# Tuning an antibody against a Bacillales regulator

The starting design is an antibody Fv modelled against a largely helical surface of a putative transcriptional regulator from Bacillales. The target sequence may represent just one domain.

Target: MKKEKRWILIELRKNMSMSQKDVVTTLREDFGIKITDSYYGMIEQGVRNPSLKLALSIAKIFNSNPEEIFFKQKYNKTLCGREVI

Starting design: VH: EVQLVQSGAEVKKPGSSVKVSCKASGGTLSNYAVSWVRQAPGQGLEWMGAILPIVGTPNYAQKFQGRVTITADESTSTAYMELSSLRSEDTAVYYCARRADDIRKGHYWGQGTLVTVSS VL: NFMLTQPHSVSESPGKTVTISCTRSSGDIGSQFVQWYQQRPGSAPTTVIYEYSKRPSGVPDRFSGSIDSSSNSASLTISGLKTEDEADYYCQSFDYDTESKIFGGGTKLTVL

Numbering is sequential along each chain, with no antibody scheme applied. CDR-H3 lies against the helix carrying target T25, T26 and E29, while CDR-H1 and CDR-H2 reach target M16, K60 and N63. The light chain covers the target loop from G32 to K34 and nearby helical residues.

All structures and outcomes here are computed rather than measured, with each effect drawn from a comparison of predicted interfaces. Each trial modifies the template, meaning the best design so far.

## Trial 1: heavy-chain R99N and light-chain S31G

Heavy-chain R99, in CDR-H3, rests against target T25 and E29 and hydrogen-bonds to T26. Light-chain S31, in CDR-L1, only grazes target K34. Predicted affinity for the pair is severely compromised. No reliable pose emerges. Losing arginine's reach is a plausible cause, but the changes are not tested separately.

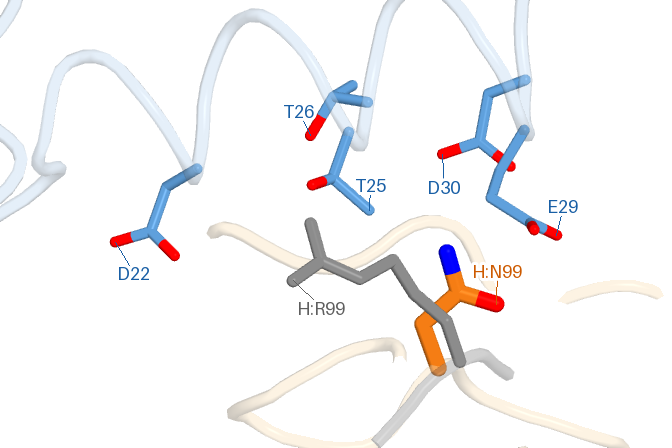
Heavy-chain R99N overlaid on the earlier pose, with the old side chain gray, the new one orange and target D22, T25, T26, E29 and D30 blue. The close-ups each come from a single predicted structure, whose polar contacts are dashed; a bond that most other predictions lack is treated as absent in the text.

## Trial 2: heavy-chain T57R

Heavy-chain T57, in CDR-H2, has no consistent target contact. If T57R is applied, binding is predicted to go up, and this becomes the template. The arginine lies against target K60, suggesting that packing between long side chains outweighs their like charges. Contacts also shift elsewhere, with heavy-chain Y32 gaining a hydrogen bond to target D22.

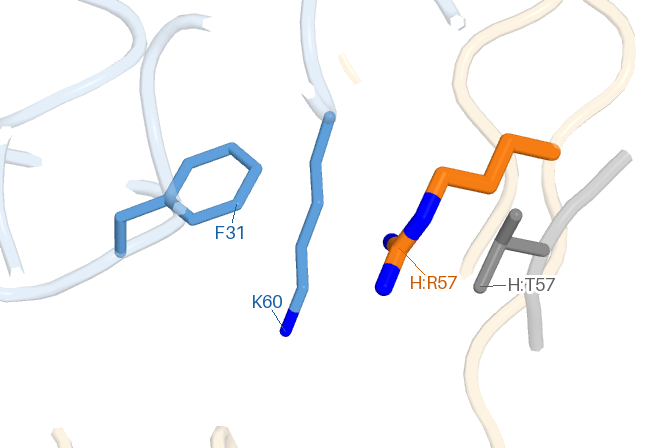
Heavy-chain T57R beside target F31 and K60.

## Trial 3: light-chain E99R

Light-chain E99, in CDR-L3, forms a salt bridge with target K60. The modelled effect of E99R on binding, judged against the template, is a large reduction. The antibody adopts another pose, where the arginine meets target M16 and N63 and hydrogen-bonds to the backbone of K60 and I61. Reversing the charge probably undermines the original placement.

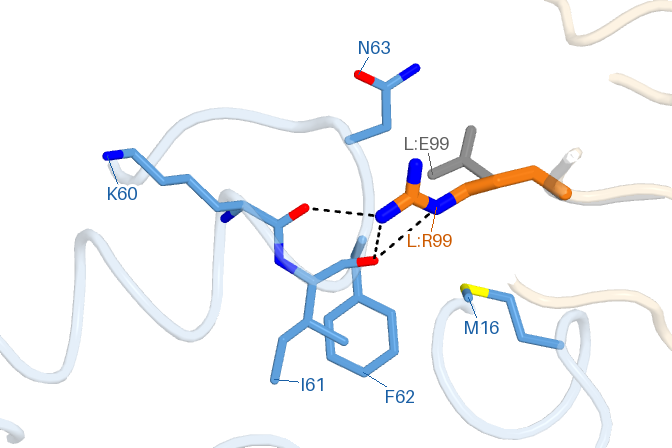
Light-chain E99R near target M16, K60, I61 and N63, with the old binder overlaid on the new pose.

## Trial 4: light-chain F94V

Light-chain F94, in CDR-L3, presses against target D30, F31 and G32. F94V is expected to leave the antibody binding more tightly, and it is kept. Valine only skims this stretch, but light-chain Q32 and Y96 gain hydrogen bonds with target G32 and K53, respectively. Removing the bulky ring may let its neighbours settle closer.

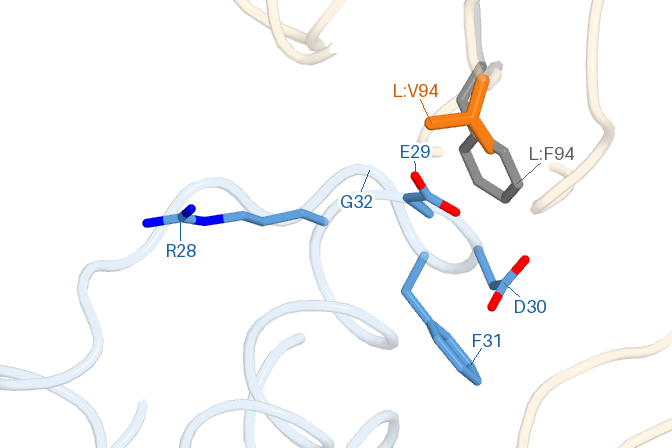
Light-chain F94V alongside target R28 through G32.

## Trial 5: heavy-chain I54R and light-chain K101Y

Heavy-chain I54, in CDR-H2, brushes target M16, and light-chain K101, in CDR-L3, forms a salt bridge with target D30. With both changes in place, predicted binding falls sharply. The variant cannot be placed with confidence. Removing the salt bridge, putting a charge beside a methionine, or both could be responsible.

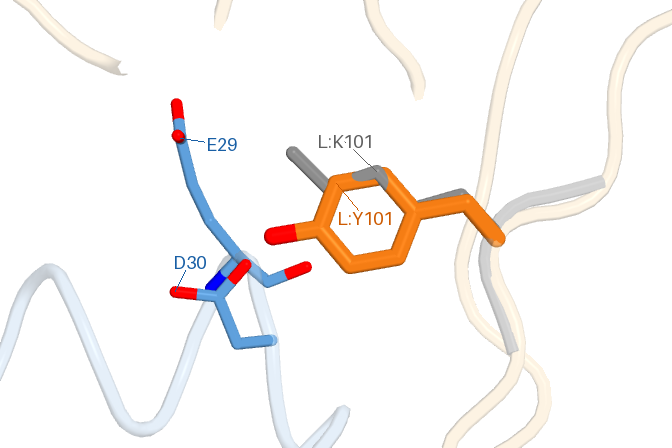
Light-chain K101Y overlaid on the earlier pose, near target E29 and D30.

## Trial 6: heavy-chain P58A

Heavy-chain P58 sits in CDR-H2 without lasting contact with the target. Predicted affinity for P58A is essentially unaltered, so the template stands. Alanine makes no steady contact either, and the loop apparently tolerates losing proline's rigidity.

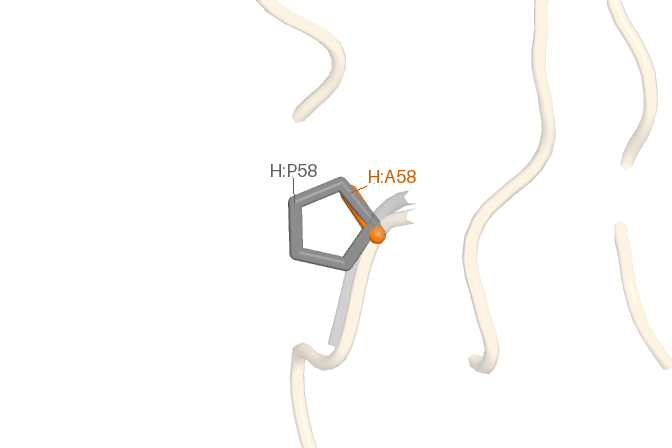
Heavy-chain P58A, with no target residue close enough to draw.

## Trial 7: light-chain E99K

Light-chain E99 now touches target F31 and forms salt bridges with K53 and K60. If E99K is applied, binding is expected to go down. The pose changes, bringing the lysine to target M16, N63 and the backbone of I61. As with arginine, a positive charge seems poorly suited to a site flanked by target lysines.

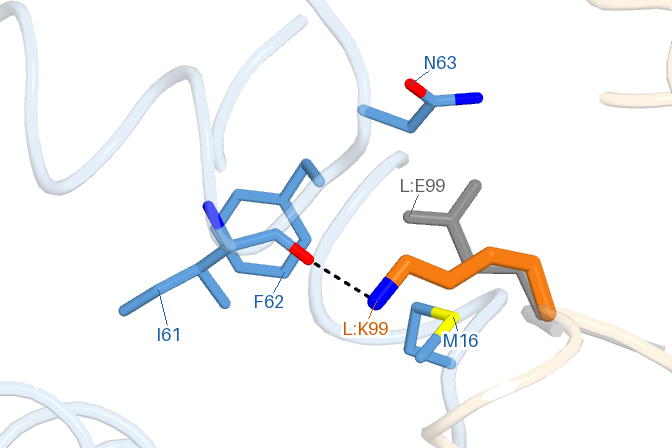
Light-chain E99K near target M16, I61, F62 and N63, with the old binder overlaid on the new pose.

## Trial 8: heavy-chain Y32F

Heavy-chain Y32, in CDR-H1, leans on target D22 and hydrogen-bonds to it. The computed effect of Y32F on binding is an improvement, and it joins the template. The ring stays against target D22 without the hydrogen bond. The contacts do not explain the gain, though a hydroxyl can cost more to strip of water than its bond repays.

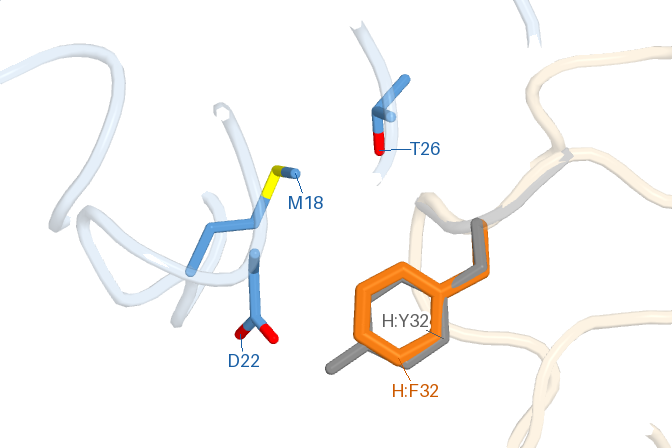
Heavy-chain Y32F with target M18, D22 and T26.

## Trial 9: light-chain E99N

This change puts a neutral amide where light-chain E99 meets target F31, K53 and K60. E99N is predicted to leave the antibody binding less tightly. Asparagine keeps the contact with target F31 but loses the salt bridges. This suggests that the negative charge itself contributes, and simply avoiding a positive one is not enough.

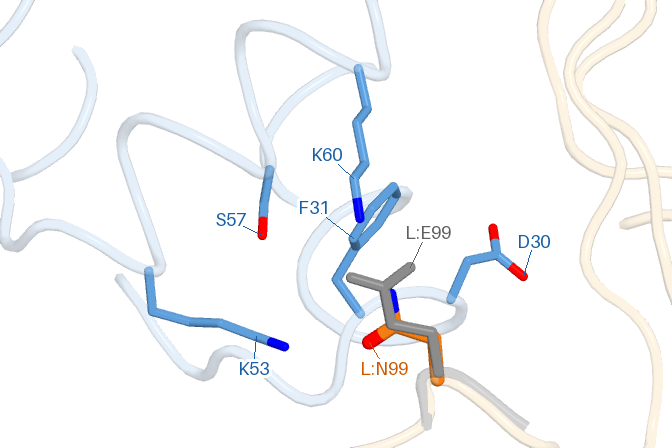
Light-chain E99N among target F31, K53, S57 and K60.

## Trial 10: heavy-chain I54T

Heavy-chain I54 now rests against target M16. With I54T in place, modelled binding stays about level, and the template is unchanged. Threonine holds the same contact, perhaps because it shares isoleucine's branched shape and still offers a methyl group.

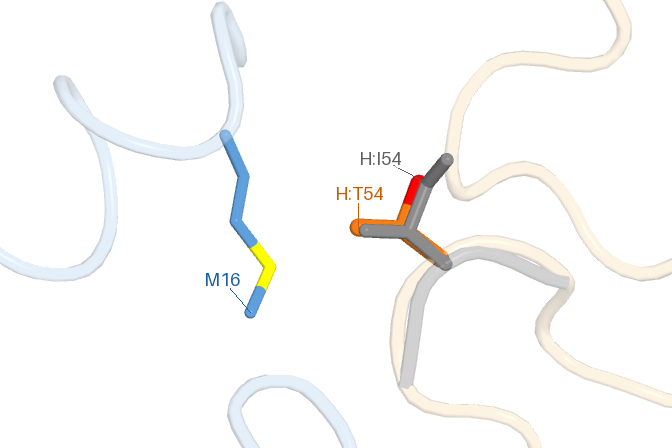
Heavy-chain I54T beside target M16.

## Trial 11: light-chain Y52D

Light-chain Y52, in CDR-L2, hydrogen-bonds to target K34. Computed affinity for Y52D is roughly unaltered, so the template stands. Aspartate hardly reaches target K34, and light-chain V94 loses its packing against target D30. Attraction between opposite charges may offset the missing hydrogen bond.

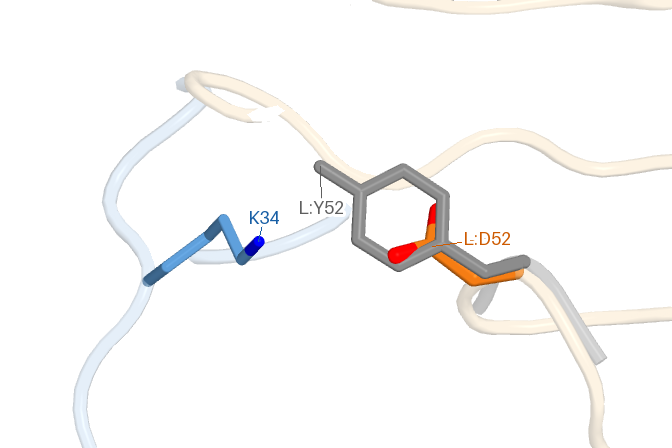
Light-chain Y52D beside target K34.

## Trial 12: heavy-chain I54T and light-chain Y52D

The previous two changes come together, replacing heavy-chain I54 at target M16 and light-chain Y52 at target K34. If both are applied, binding is predicted to go up, and both are carried forward. The threonine still meets target M16, and the aspartate grazes target K34. Small benefits may add up, but the contacts match those of the single changes and offer no explanation.

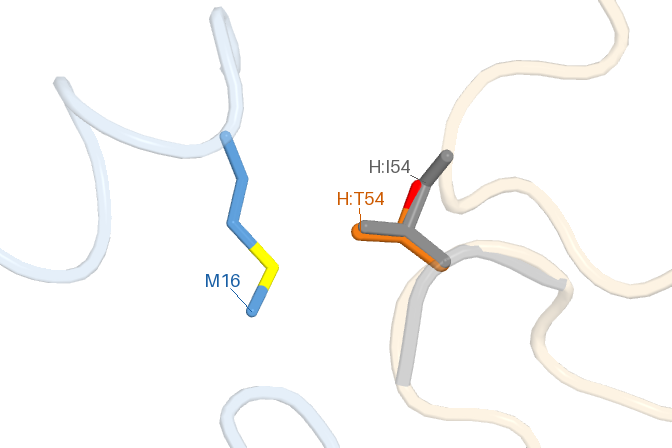
Heavy-chain I54T in the paired variant, beside target M16.

## Trial 13: light-chain F33Y

Light-chain F33, in CDR-L1, lies against target R28 and K34. The predicted effect of F33Y on binding is about neutral, and phenylalanine stays. Tyrosine touches the same residues, suggesting that the ring does the work against these long side chains and the hydroxyl adds little.

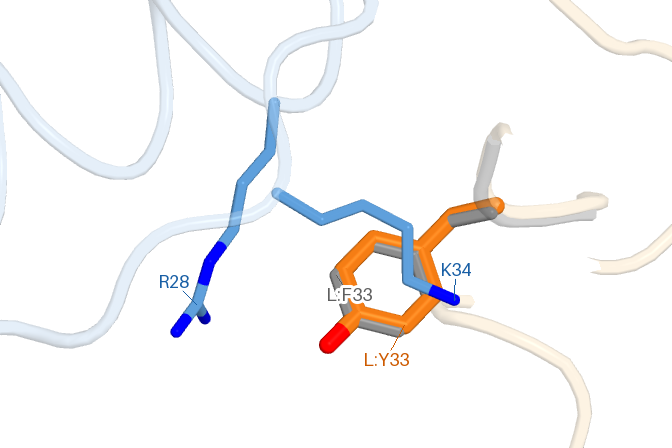
Light-chain F33Y with target R28 and K34.

## Trial 14: heavy-chain T54V and V55I

In CDR-H2, heavy-chain T54 touches target M16, while heavy-chain V55 nestles against target M16, F62 and N63. The pair is expected to leave the antibody binding far less tightly.

Both new residues still meet target M16, but the isoleucine trades target F62 for I61. Farther away, heavy-chain I103 and H107 lose their packing against target T25 and E29. Extra bulk may nudge CDR-H3 out of position, though neither change can be blamed alone.

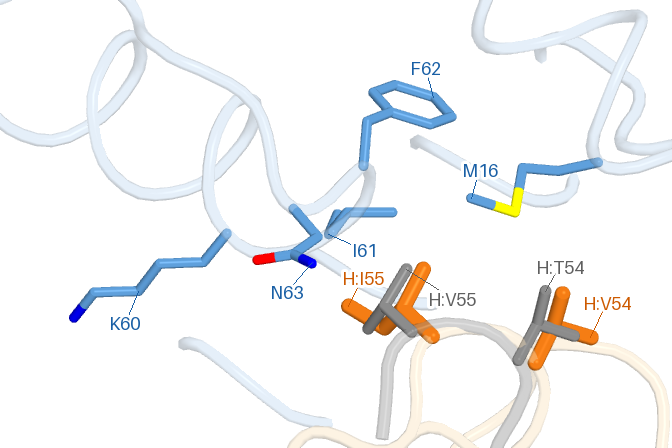
Heavy-chain T54V and V55I near target M16 and K60 through N63.

## Trial 15: light-chain F33L and V94F

Light-chain F33 sits against target R28 and K34, and light-chain V94 lightly touches target R28, E29, D30 and G32. With F33L and V94F in place, computed binding falls steeply. No dependable pose is found. Restoring phenylalanine undoes the favorable change of trial 4, and leucine may be a poor substitute for a flat ring, but their shares are unknown.

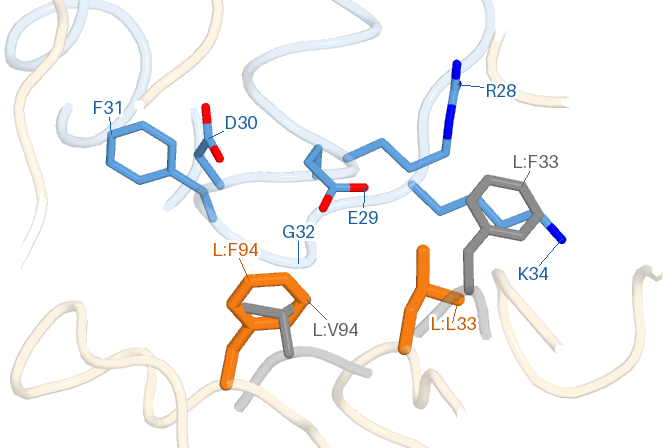
Light-chain F33L and V94F with target R28 through G32 and K34.

## Trial 16: light-chain E99R

On the current template, light-chain E99 still contacts target F31 and pairs with K53 and K60. Predicted affinity for E99R is badly compromised. This time the arginine stays against target F31, close to the like charge of K60, and heavy-chain N31 and V55 lose contact with target M16. Lost salt bridges and added repulsion are the likely causes.

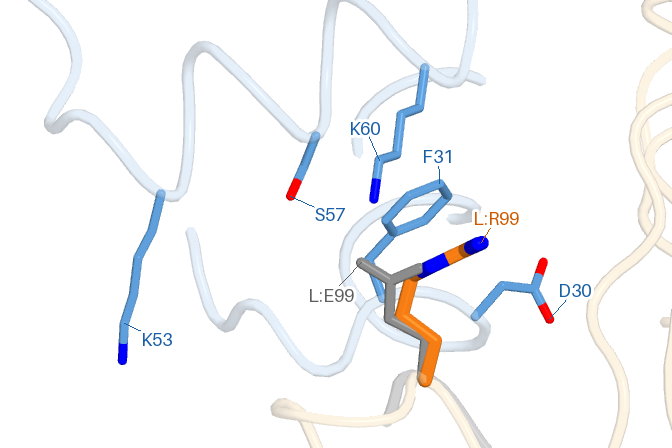
Light-chain E99R among target F31, K53, S57 and K60.

## Trial 17: light-chain Q32E

Light-chain Q32, in CDR-L1, lies against target G32 and hydrogen-bonds to its backbone. If Q32E is applied, binding is predicted to go down a long way. Glutamate keeps the packing but loses the bond. It has glutamine's shape without the amide donor, so it probably leaves a charge facing a backbone oxygen.

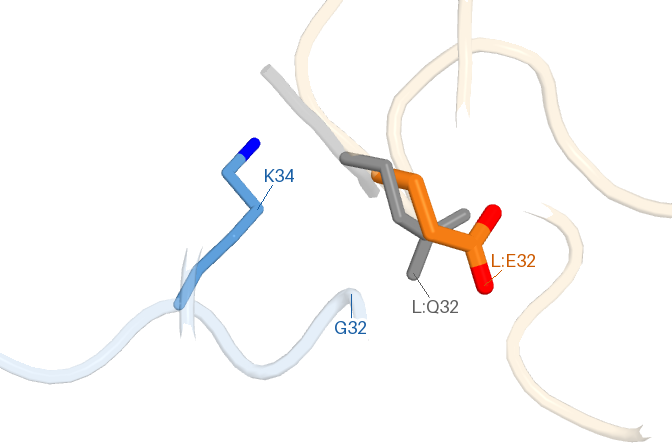
Light-chain Q32E beside target G32 and K34.

## Trial 18: heavy-chain I103L

Heavy-chain I103, in CDR-H3, rests on target T25. The modelled effect of I103L on binding is about neutral, and it is not kept. Leucine also reaches target E29, which loses its packing with heavy-chain H107. Heavy-chain R99 exchanges its salt bridge to target D22 for hydrogen bonds along the same helix. These gains and losses appear to cancel.

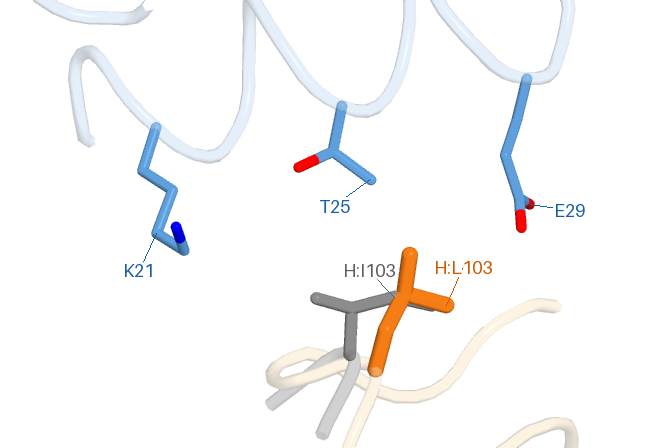
Heavy-chain I103L with target K21, T25 and E29.

## The best design

The overall best is the variant from trial 12. It carries heavy-chain Y32F, I54T and T57R with light-chain Y52D and F94V. Its predicted binding is far better than that of the start, and its interface is modelled with confidence.

Final design: VH: EVQLVQSGAEVKKPGSSVKVSCKASGGTLSNFAVSWVRQAPGQGLEWMGAILPTVGRPNYAQKFQGRVTITADESTSTAYMELSSLRSEDTAVYYCARRADDIRKGHYWGQGTLVTVSS VL: NFMLTQPHSVSESPGKTVTISCTRSSGDIGSQFVQWYQQRPGSAPTTVIYEDSKRPSGVPDRFSGSIDSSSNSASLTISGLKTEDEADYYCQSVDYDTESKIFGGGTKLTVL

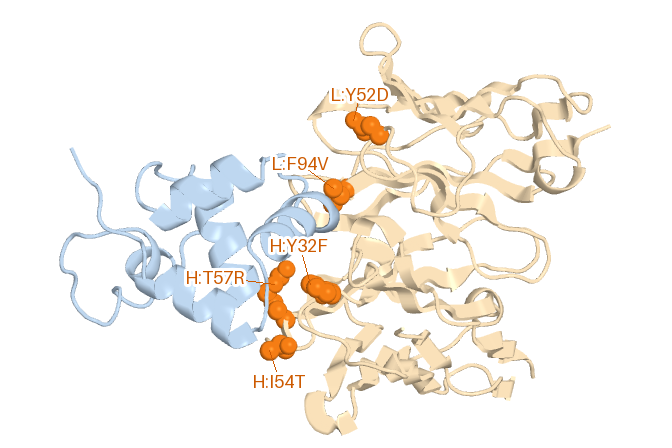
The final complex, with the target pale blue, the binder pale orange and side chains that differ from the start as orange spheres.

## What this target wants

The predictions most clearly favor a negative charge at light-chain 99, facing target K53 and K60, and a hydrogen-bond donor such as glutamine at light-chain 32, facing the backbone of target G32. They also prefer compact valine at light-chain 94, phenylalanine over tyrosine at heavy-chain 32, and arginine's reach at heavy-chain 57. Either of those rings suits light-chain 33, while heavy-chain T54 and light-chain D52 are favored as a pair.

The modelled interface also rests on positive charges at heavy-chain R99 and light-chain K101, opposite target D22 and D30, and on small, hydrophobic heavy-chain V55 near target M16. These look worth keeping, although each is changed only alongside another residue.

The predictions argue against a positive or neutral residue at light-chain 99, an acid at light-chain 32 and a bulky ring at light-chain 94. More tentatively, they also discourage extra bulk at heavy-chain 54 and 55.